Nanobody mutations on the surface of a HicB-family antitoxin

The target surface covered here is a mixed one: greasy and small residues on strands and loops, acidic residues around them, and one face of a helix alongside. It belongs to a type II toxin-antitoxin system HicB family antitoxin from Photobacterium kishitanii, and the sequence shown may be one domain of it. HicB proteins typically neutralize a partner toxin, HicA. The binder is a nanobody, a single antibody domain that makes contact mainly through three loops, CDR1 to CDR3. Structures and binding changes alike are a model's forecasts, not laboratory observations.

Target sequence: MKYLYPVAIELGDEKTAYGVCFPDLDGCFTAGDTYDEALINAPDAIDMYLEDLADNGKTPPIPTKIEAHINDPEYVVFLWSIIEIDVSPYMGGQ

Starting nanobody: QVQLQESGGGLVQAGGSLRLSCAASGNTSRIKIIGWYRQAPGKEREFVAAIFPAGGTKYADSVKGRFTISRDNAKNTVYLQMNSLKPEDTAVYYCASDSYAYWGQGTQVTVSS

In silico complex, binder last:
């Protein structure tokens, strides 16, 4: 079972890192020194967050769509991507 | 190699204010995002606020308009200004780095009615 999570990336520069957050995963953050590195780090951050939820008896949040967030003032300076995650390990029963 | 230390907690009456500090020491260049989390007795830890490298901020819905996160890079310190405090804000408050690599020890905030 695979979910597509929206990923919001705050732009950095040569002296400022790129920060990553996820509208559906409150408190899940990662970063990179470049846009590509930030995006590469995102799947591991999601997996760690979902593992912590599973340890507390919770299932993965159902993803929203980017369209739900594009006009949110909190995301004005963020760029969007989508990350596919295999959520089967976190759905309980194993 | 990185240590996070919270301070500024205490007892305050409802409607009051507190400012929490999260001081980072050690190899602080590894810390890109600082977030605040809280855990009340018998409840799960929940996200409160975060500050991003370029100055963006995120807040939990339950604290928007009441709490403000800020950073002083010269002191390697992140602040959480908590205004209009309510009894339901009572919790141990933790700061943590991105990717959950480093956590502070926590500071108690107690809001009496």
């Amino acid at each position: 079972m695979k979910y597509l999570y929206p990923v919001a990336i705050e732009l950095g520069d040569e002296k400022t890192a790129y920060g990553v957050c996820f509208p559906d995963l409150d408190g899940c953050f990662t970063a990179g020194d470049t846009y590509d590195e930030a995006l590469i780090n995102a799947p591991d951050a999601i997996d760690m967050y979902l593992e912590d939820l599973a340890d507390n008896g919770k299932t993965p949040p159902i993803p929203t769509k980017i369209e739900a967030h594009i006009n949110d003032p909190e995301y004005v300076v963020f760029l969007w991507s989508i990350i596919e995650i295999d959520v089967s390990p976190y759905m309980g029963g194993q | 190699q990185v240590q996070l230390q919270e301070s500024g907690g205490g007892l305050v009456q409802a409607g009051g204010s507190l400012r929490l500090s999260c001081a980072a020491s050690g190899n602080t260049s590894r810390i890109k995002i600082i977030g605040w989390y809280r855990q009340a007795p018998g409840k799960e830890r929940e996200f409160v606020a975060a500050i991003f490298p370029a100055g963006g901020t995120k807040y939990a819905d339950s604290v928007k308009g009441r709490f403000t996160i800020s950073r002083d890079n010269a002191k390697n310190t992140v602040y959480l200004q908590m205004n209009s405090l309510k009894p339901e804000d009572t919790a141990v408050y933790y700061c943590a780095s991105d990717s959950y690599a480093y956590w502070g020890q926590g500071t108690q905030v107690t809001v009496s009615s």

Numbers count straight along each chain, not by an antibody scheme. At the center of the modelled site is the target's F29, touched by the binder's I33 (CDR1), F47 (framework), and A50 and F52 (CDR2). To one side, the backbones of the binder's A54 and G56 hydrogen-bond to the target's E10. Binder lysines K32 and K58 pair with the target's acidic D33 and E74, while P53 rests on the target's A17. In CDR3, D98, S99 and Y100 lie near the target's F29, T30 and G27. Each mutant below is compared with the reference, meaning the best design so far, which at first is the starting nanobody.

1. What does P53I do at the CDR2 tip, where the binder's proline rests on the target's A17? The mutant is a much poorer predicted binder, and the reference stays. I53 leaves A17 and sits against the target's T16 instead. Isoleucine is bulkier and greasy, so a likely reason is that it fits this small, partly polar spot less well.

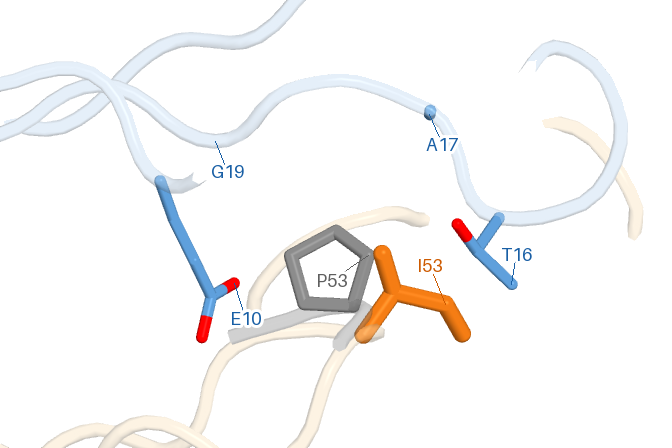
Close-up of P53I, with the old side chain gray, the new one orange, and the target's E10, T16, A17 and G19 blue. Dashes in these pictures mark polar contacts in a single prediction; a bond that most other predictions lack is treated as absent in the text.

2. Can CDR3 take D98P+S99N? In the reference, D98 touches the target's T30, while S99 hydrogen-bonds to T30 and, backbone to backbone, to F29. Predicted binding hardly changes, so the reference is kept. P98 has no steady contact with the target, and N99 only grazes F29, T30 and M48. On this evidence, the original contacts may contribute little, though the two mutations are not separated.

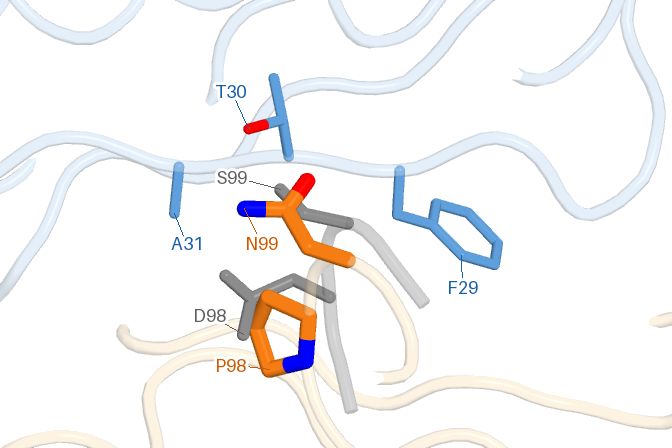
Close-up of D98P and S99N, with the target's F29, T30 and A31.

3. How does CDR2 respond to F52Y+A54R? F52 lies across the target's E10, G19, V20, C21, F29 and F78, and A54 touches E10 and hydrogen-bonds to it through its backbone. The modelled interaction gets much weaker, and the reference stands. The model does not settle on a reliable placement for this mutant, so there are no new contacts to interpret and no way to divide the loss between the two mutations.

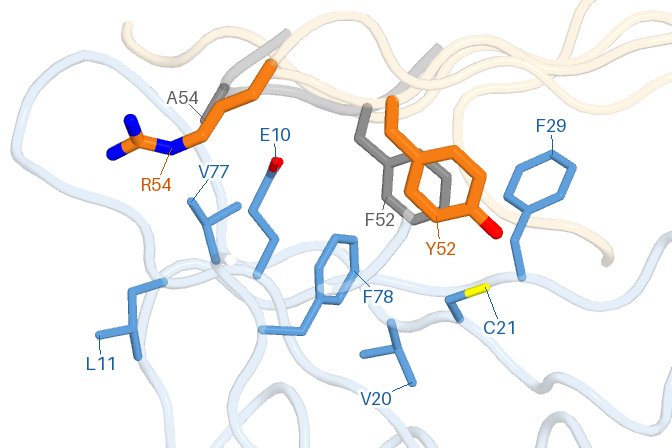
Close-up of F52Y and A54R, with the target's E10, L11, V20, C21, F29, V77 and F78.

4. What if the proline beside the target's A17 becomes aromatic, as P53Y? Predicted binding is far weaker, and the reference is unchanged. Y53 moves to the target's T16, just as I53 did, while the binder's R30 gains a salt bridge with D33. That extra charge pairing evidently does not compensate; the larger side chain probably suits this small contact poorly.

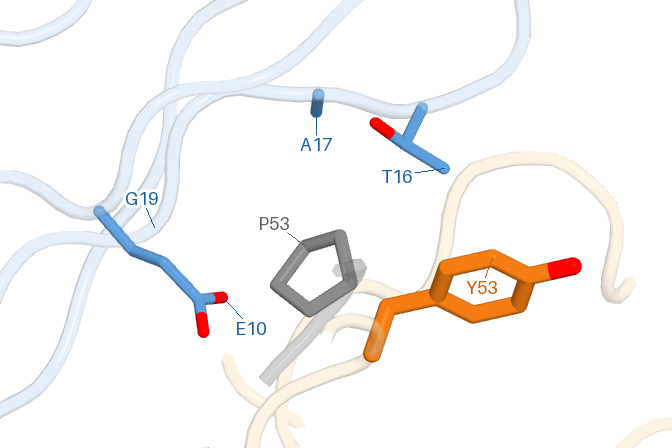
Close-up of P53Y, with the target's E10, T16, A17 and G19.

5. What follows when both lysines lose their charge, as K32S+K58Q? K32 touches the target's A17 and A31 and forms a salt bridge with D33; K58 touches C21, E74 and Y75, with a salt bridge to E74 and a hydrogen bond to Y75. The mutant is a poorer predicted binder and is not carried forward. S32 has no steady contact, and Q58 keeps C21 and Y75 but not E74. S99 also loses its hydrogen bonds to F29 and T30. Losing positive charge opposite two acids is a plausible cause, but the share of each mutation is unknown.

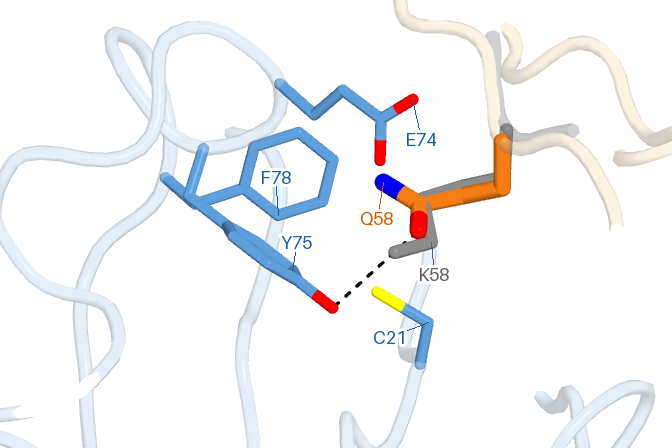
Close-up of K58Q, with the target's C21, E74, Y75 and F78.

6. Does CDR3 need the tyrosine at 100, or will Y100T do? The side chain of Y100 hydrogen-bonds to the backbone of the target's G27. The modelled interaction stays about as strong, which leaves the reference in place. T100 has no steady contact, and K32 loses its contacts with A17, A31 and D33. Meanwhile R30 gains hydrogen bonds to the backbone of D13, E14 and T16. These new bonds may offset the losses.

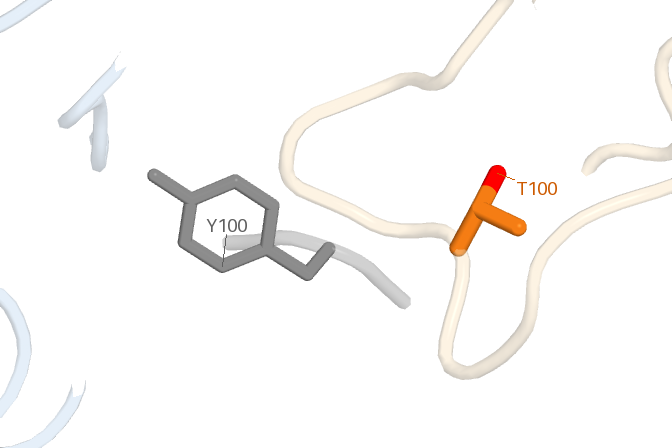
Close-up of Y100T, with the old binder laid onto the new pose and no target residue close enough to be drawn.

7. What does a large ring do in place of a glycine, in G56F? G56 hydrogen-bonds to the target's E10 through its backbone. The prediction shows little change, and the reference remains. F56 keeps that bond and adds contact with E74 and F78, and the binder's R45 gains a salt bridge with D52. Against this, K58 leaves C21, and Y59 loses its backbone hydrogen bond to E74. Gains and losses may simply balance.

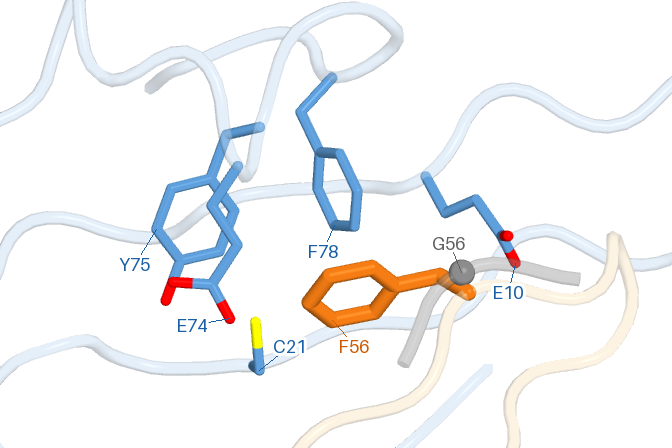
Close-up of G56F, with the target's E10, C21, E74, Y75 and F78.

8. How does F52Y fare when paired with G55A? F52 has the broad contact described above, and G55 only brushes the target's E10. The result is a large predicted loss, so the reference holds. Y52 still touches G19, V20, C21 and F29 but no longer E10 or F78; A55 makes the same faint contact as G55. Tyrosine's added polar hydroxyl may suit this largely greasy site poorly, although G55A could also contribute.

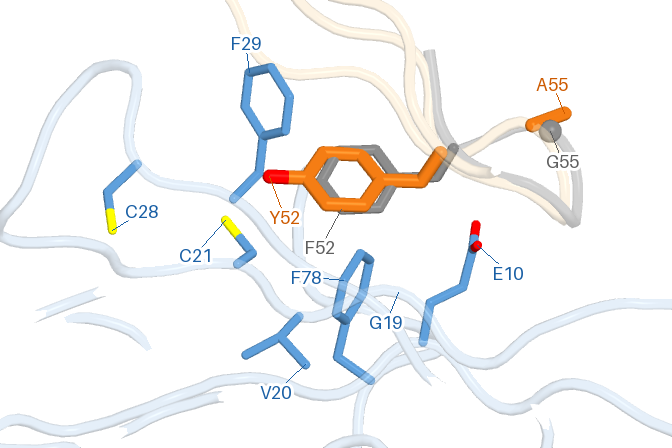
Close-up of F52Y and G55A, with the target's E10, G19, V20, C21, C28, F29 and F78.

9. Is a greasy side chain acceptable next to the target's T30, as D98M? D98 touches T30 in the reference. This mutant is predicted to bind worse and is set aside. M98 turns to F29, and neighboring S99 loses its hydrogen bonds to F29 and T30. The lost bonds may matter, though D98P+S99N also disturbed these contacts at little predicted cost, so the explanation is incomplete.

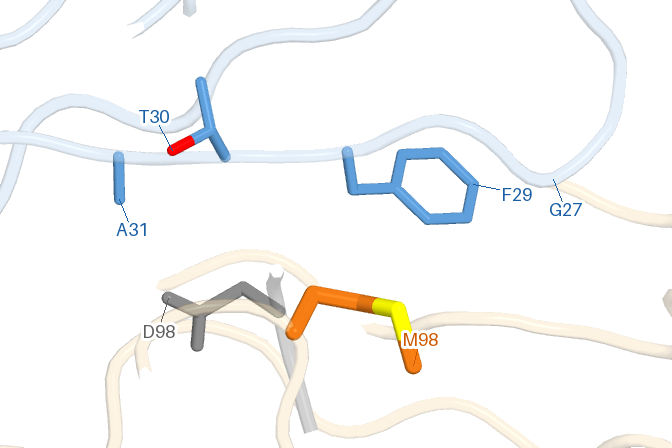
Close-up of D98M, with the target's G27, F29, T30 and A31.

10. What if the ring at 52 gives way to a smaller greasy side chain, F52L? F52 spans the target's E10, G19, V20, C21, F29 and F78. The mutant is a better predicted binder and becomes the new reference. L52 touches only E10, F29 and F78, but R45 gains a salt bridge with D52, and K58 gains contact with F29 and a hydrogen bond to the backbone of E74. Leucine stays greasy, as the site seems to favor, but contacts alone do not clearly explain the gain.

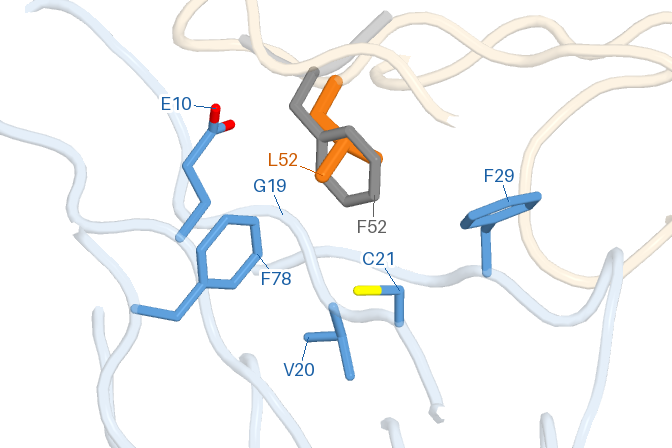
Close-up of F52L, with the target's E10, G19, V20, C21, F29 and F78.

11. Can two greasy residues be exchanged for close relatives, as I33L+L52I? In the new reference, I33 touches the target's F29, and L52 touches E10, F29 and F78. Predicted binding is far weaker, and the reference stays. L33 keeps F29, whereas I52 loses it and picks up C21; S99 also loses its side-chain hydrogen bond to the backbone of F29. Since all these side chains are greasy, the difference may lie in shape, and the pair cannot be split.

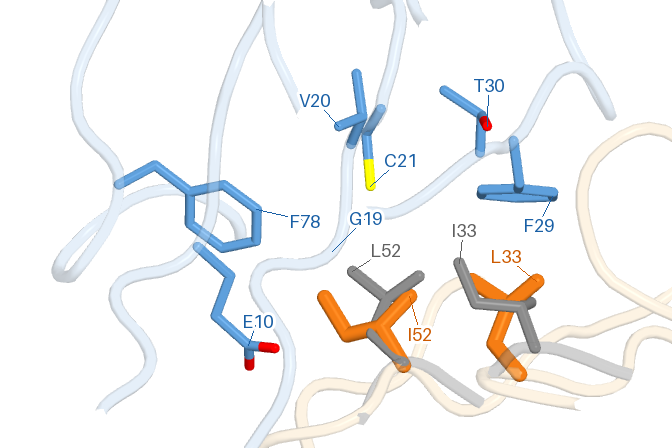
Close-up of I33L and L52I, with the target's E10, G19, V20, C21, F29, T30 and F78.

12. What happens with L52F+D98H, which restores the original ring at 52 and changes the acid at 98? L52 touches the target's E10, F29 and F78, and D98 touches T30. The modelled interaction gets weaker, leaving the reference as it was. F52 regains G19, V20 and C21, and H98 touches both F29 and T30, but R45 loses its salt bridge with D52. More contact does not mean stronger predicted binding here, and neither mutation can be blamed alone.

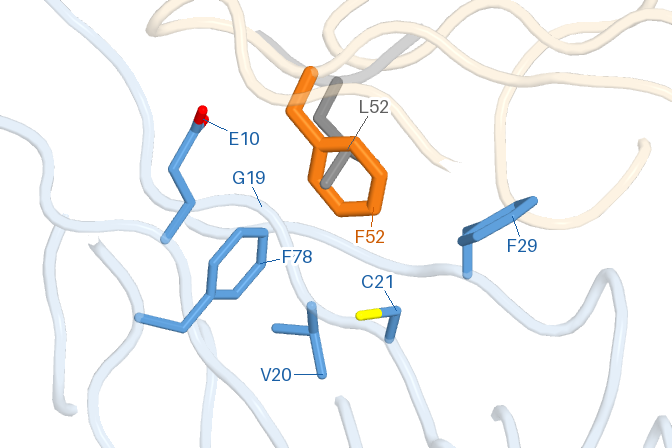
Close-up of L52F, with the target's E10, G19, V20, C21, F29 and F78.

13. Can CDR1 carry an acid opposite the target's F29, as I33D? I33 rests on that ring in the reference. The prediction is a large loss, and the mutation is dropped. D33 of the binder only grazes F29 and T30, and S99 loses its hydrogen bond to T30. A charged side chain facing an aromatic ring, in place of a greasy one, is the likely problem.

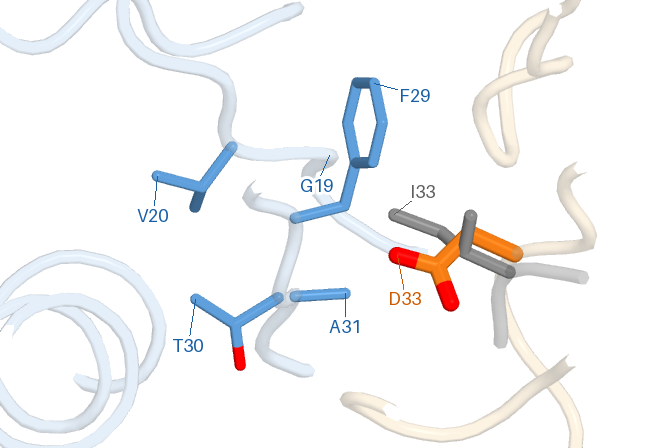
Close-up of I33D, with the target's G19, V20, F29, T30 and A31.

14. What does one extra methyl group do in S99T? S99 hydrogen-bonds to the target's T30 and to the backbone of F29, using both its side chain and its own backbone. Predicted binding is essentially level, so the reference continues. T99 only skims F29 and M48, while D98 gains contact with F29. The listed bonds of S99 therefore seem to be worth little in the prediction.

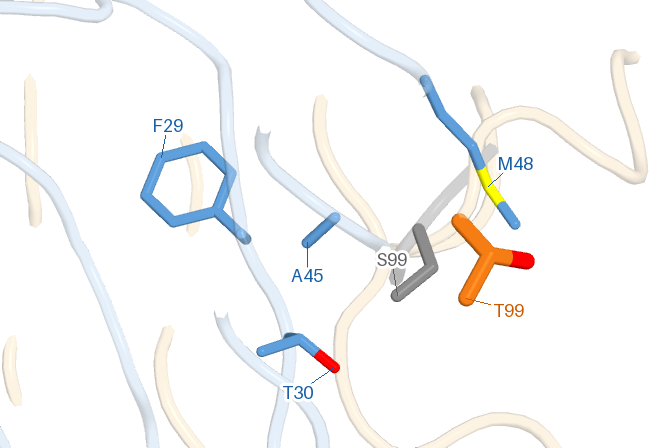
Close-up of S99T, with the target's F29, T30, A45 and M48.

15. How do two large side chains behave together, in G55R+S99W? G55 barely meets the target's E10, and S99 has the hydrogen bonds to F29 and T30 just described. The mutant is a poorer predicted binder, and the reference is retained. R55 forms a backbone hydrogen bond to E10, and W99 reaches the helix at A45 and M48. R45 loses its salt bridge with D52, and K58 its hydrogen bond to the backbone of E74. Those losses may outweigh the added contact, with the two mutations unresolved.

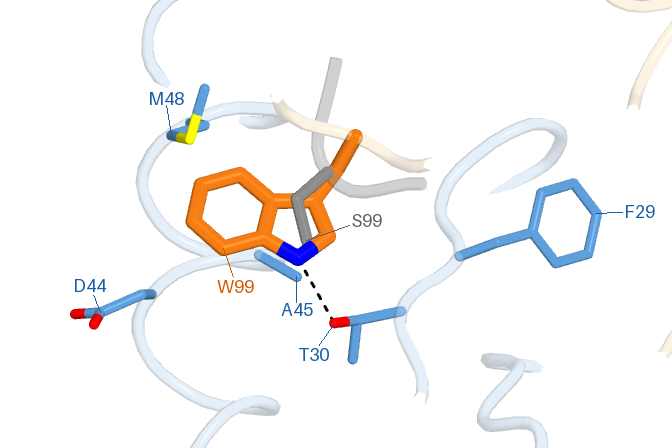
Close-up of S99W, with the target's F29, T30, D44, A45 and M48.

16. Can bulk move from one loop to another, as I33A+A50F? I33 and A50 both touch the target's F29. There is no clear predicted change, and the reference remains. A33 still touches F29, and F50 adds C21 and G27 to it, while F47 and K58 lose their contact with F29. The ring at 50 may make up for the smaller side chain at 33, since the area stays greasy overall.

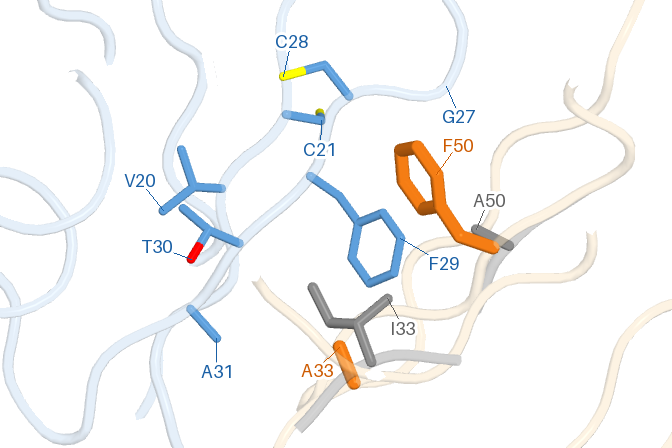
Close-up of I33A and A50F, with the target's V20, C21, G27, C28, F29, T30 and A31.

17. What comes of D98E+Y100L in CDR3? D98 touches the target's T30, and Y100 now rests on Y49 and D52. The modelled interaction is nearly unchanged, and the reference is not replaced. E98 reaches F29 as well as T30, but L100 has no steady contact, and S99 loses its hydrogen bond to T30. The longer acid may offset some of what is lost.

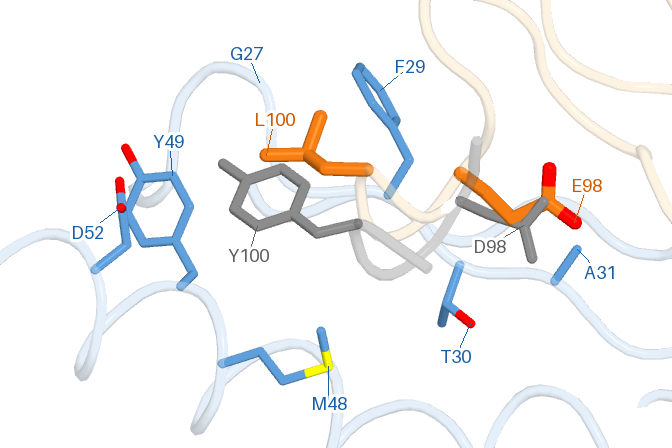
Close-up of D98E and Y100L, with the target's G27, F29, T30, A31, M48, Y49 and D52.

18. What if the same longer acid is combined with a small polar side chain in CDR2, as G56S+D98E? G56 hydrogen-bonds through its backbone to the target's E10, and D98 touches T30. The pair gives a predicted gain, and both mutations enter the new reference. S56 keeps the backbone bond, adds a side-chain hydrogen bond to E10 and touches F78; E98 touches F29 and T30. The extra polar bond to E10 is one plausible reason, but the gain belongs to the pair.

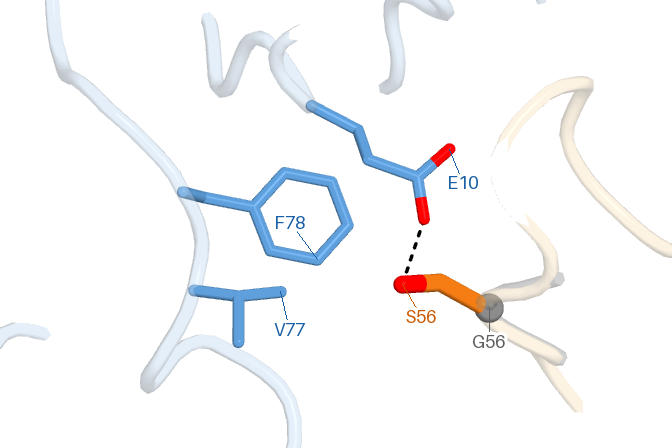
Close-up of G56S, with the target's E10, V77 and F78.

19. Does a small polar residue work at the CDR2 tip, as P53S? P53 touches the target's A17 and G19 in the current reference. Predicted binding is weaker, and the reference stays. Yet S53 keeps A17 and gains hydrogen bonds to E10 and to the backbone of A17 and G19, while Y100 loses contact with D52. The contacts do not explain the loss; proline's greater rigidity may be part of it.

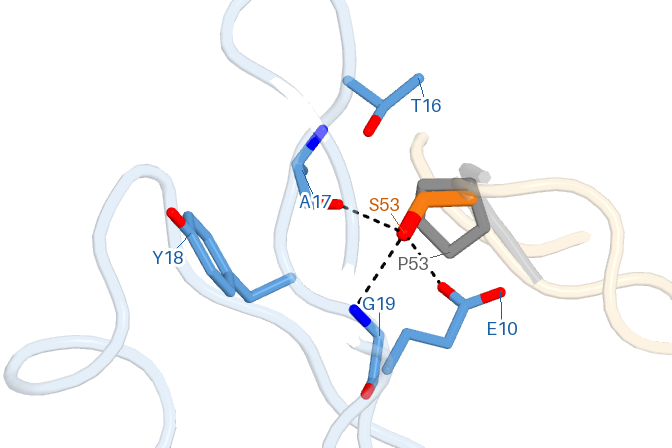
Close-up of P53S, with the target's E10, T16, A17, Y18 and G19.

The best design overall is therefore the starting nanobody with F52L+G56S+D98E, a much better predicted binder than the start.

Final nanobody: QVQLQESGGGLVQAGGSLRLSCAASGNTSRIKIIGWYRQAPGKEREFVAAILPAGSTKYADSVKGRFTISRDNAKNTVYLQMNSLKPEDTAVYYCASESYAYWGQGTQVTVSS

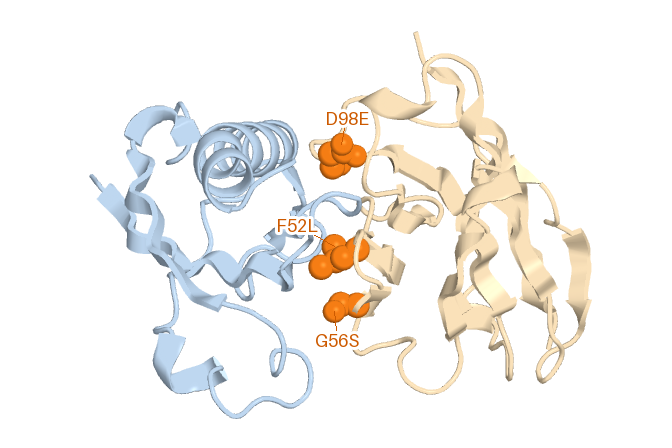
The whole final complex, with the target pale blue, the binder pale orange, and the side chains that differ from the start shown as orange spheres.

What does this target want from a binder? The predictions favor a greasy center over the target's F29. At position 33, an acid is strongly disfavored, while alanine is tolerated alongside A50F. At 52, leucine is preferred to phenylalanine; tyrosine and isoleucine appear only in mutants with large predicted losses, always with a second mutation. Position 53 is best left as proline, since isoleucine, tyrosine and serine each weaken predicted binding on their own.

Around that center, charge and polarity seem to matter. Lysines at 32 and 58 suit the target's acidic D33 and E74, though they are only tested together. Serine at 56, next to E10, and glutamate at 98, near F29 and T30, are favored as a pair; phenylalanine at 56 is merely neutral. Methionine at 98 is best avoided. Positions 99 and 100 are more forgiving: threonine is neutral at either one, but tryptophan at 99 comes with a loss when joined to G55R. Above all, a longer list of contacts is not a reliable sign of stronger predicted binding.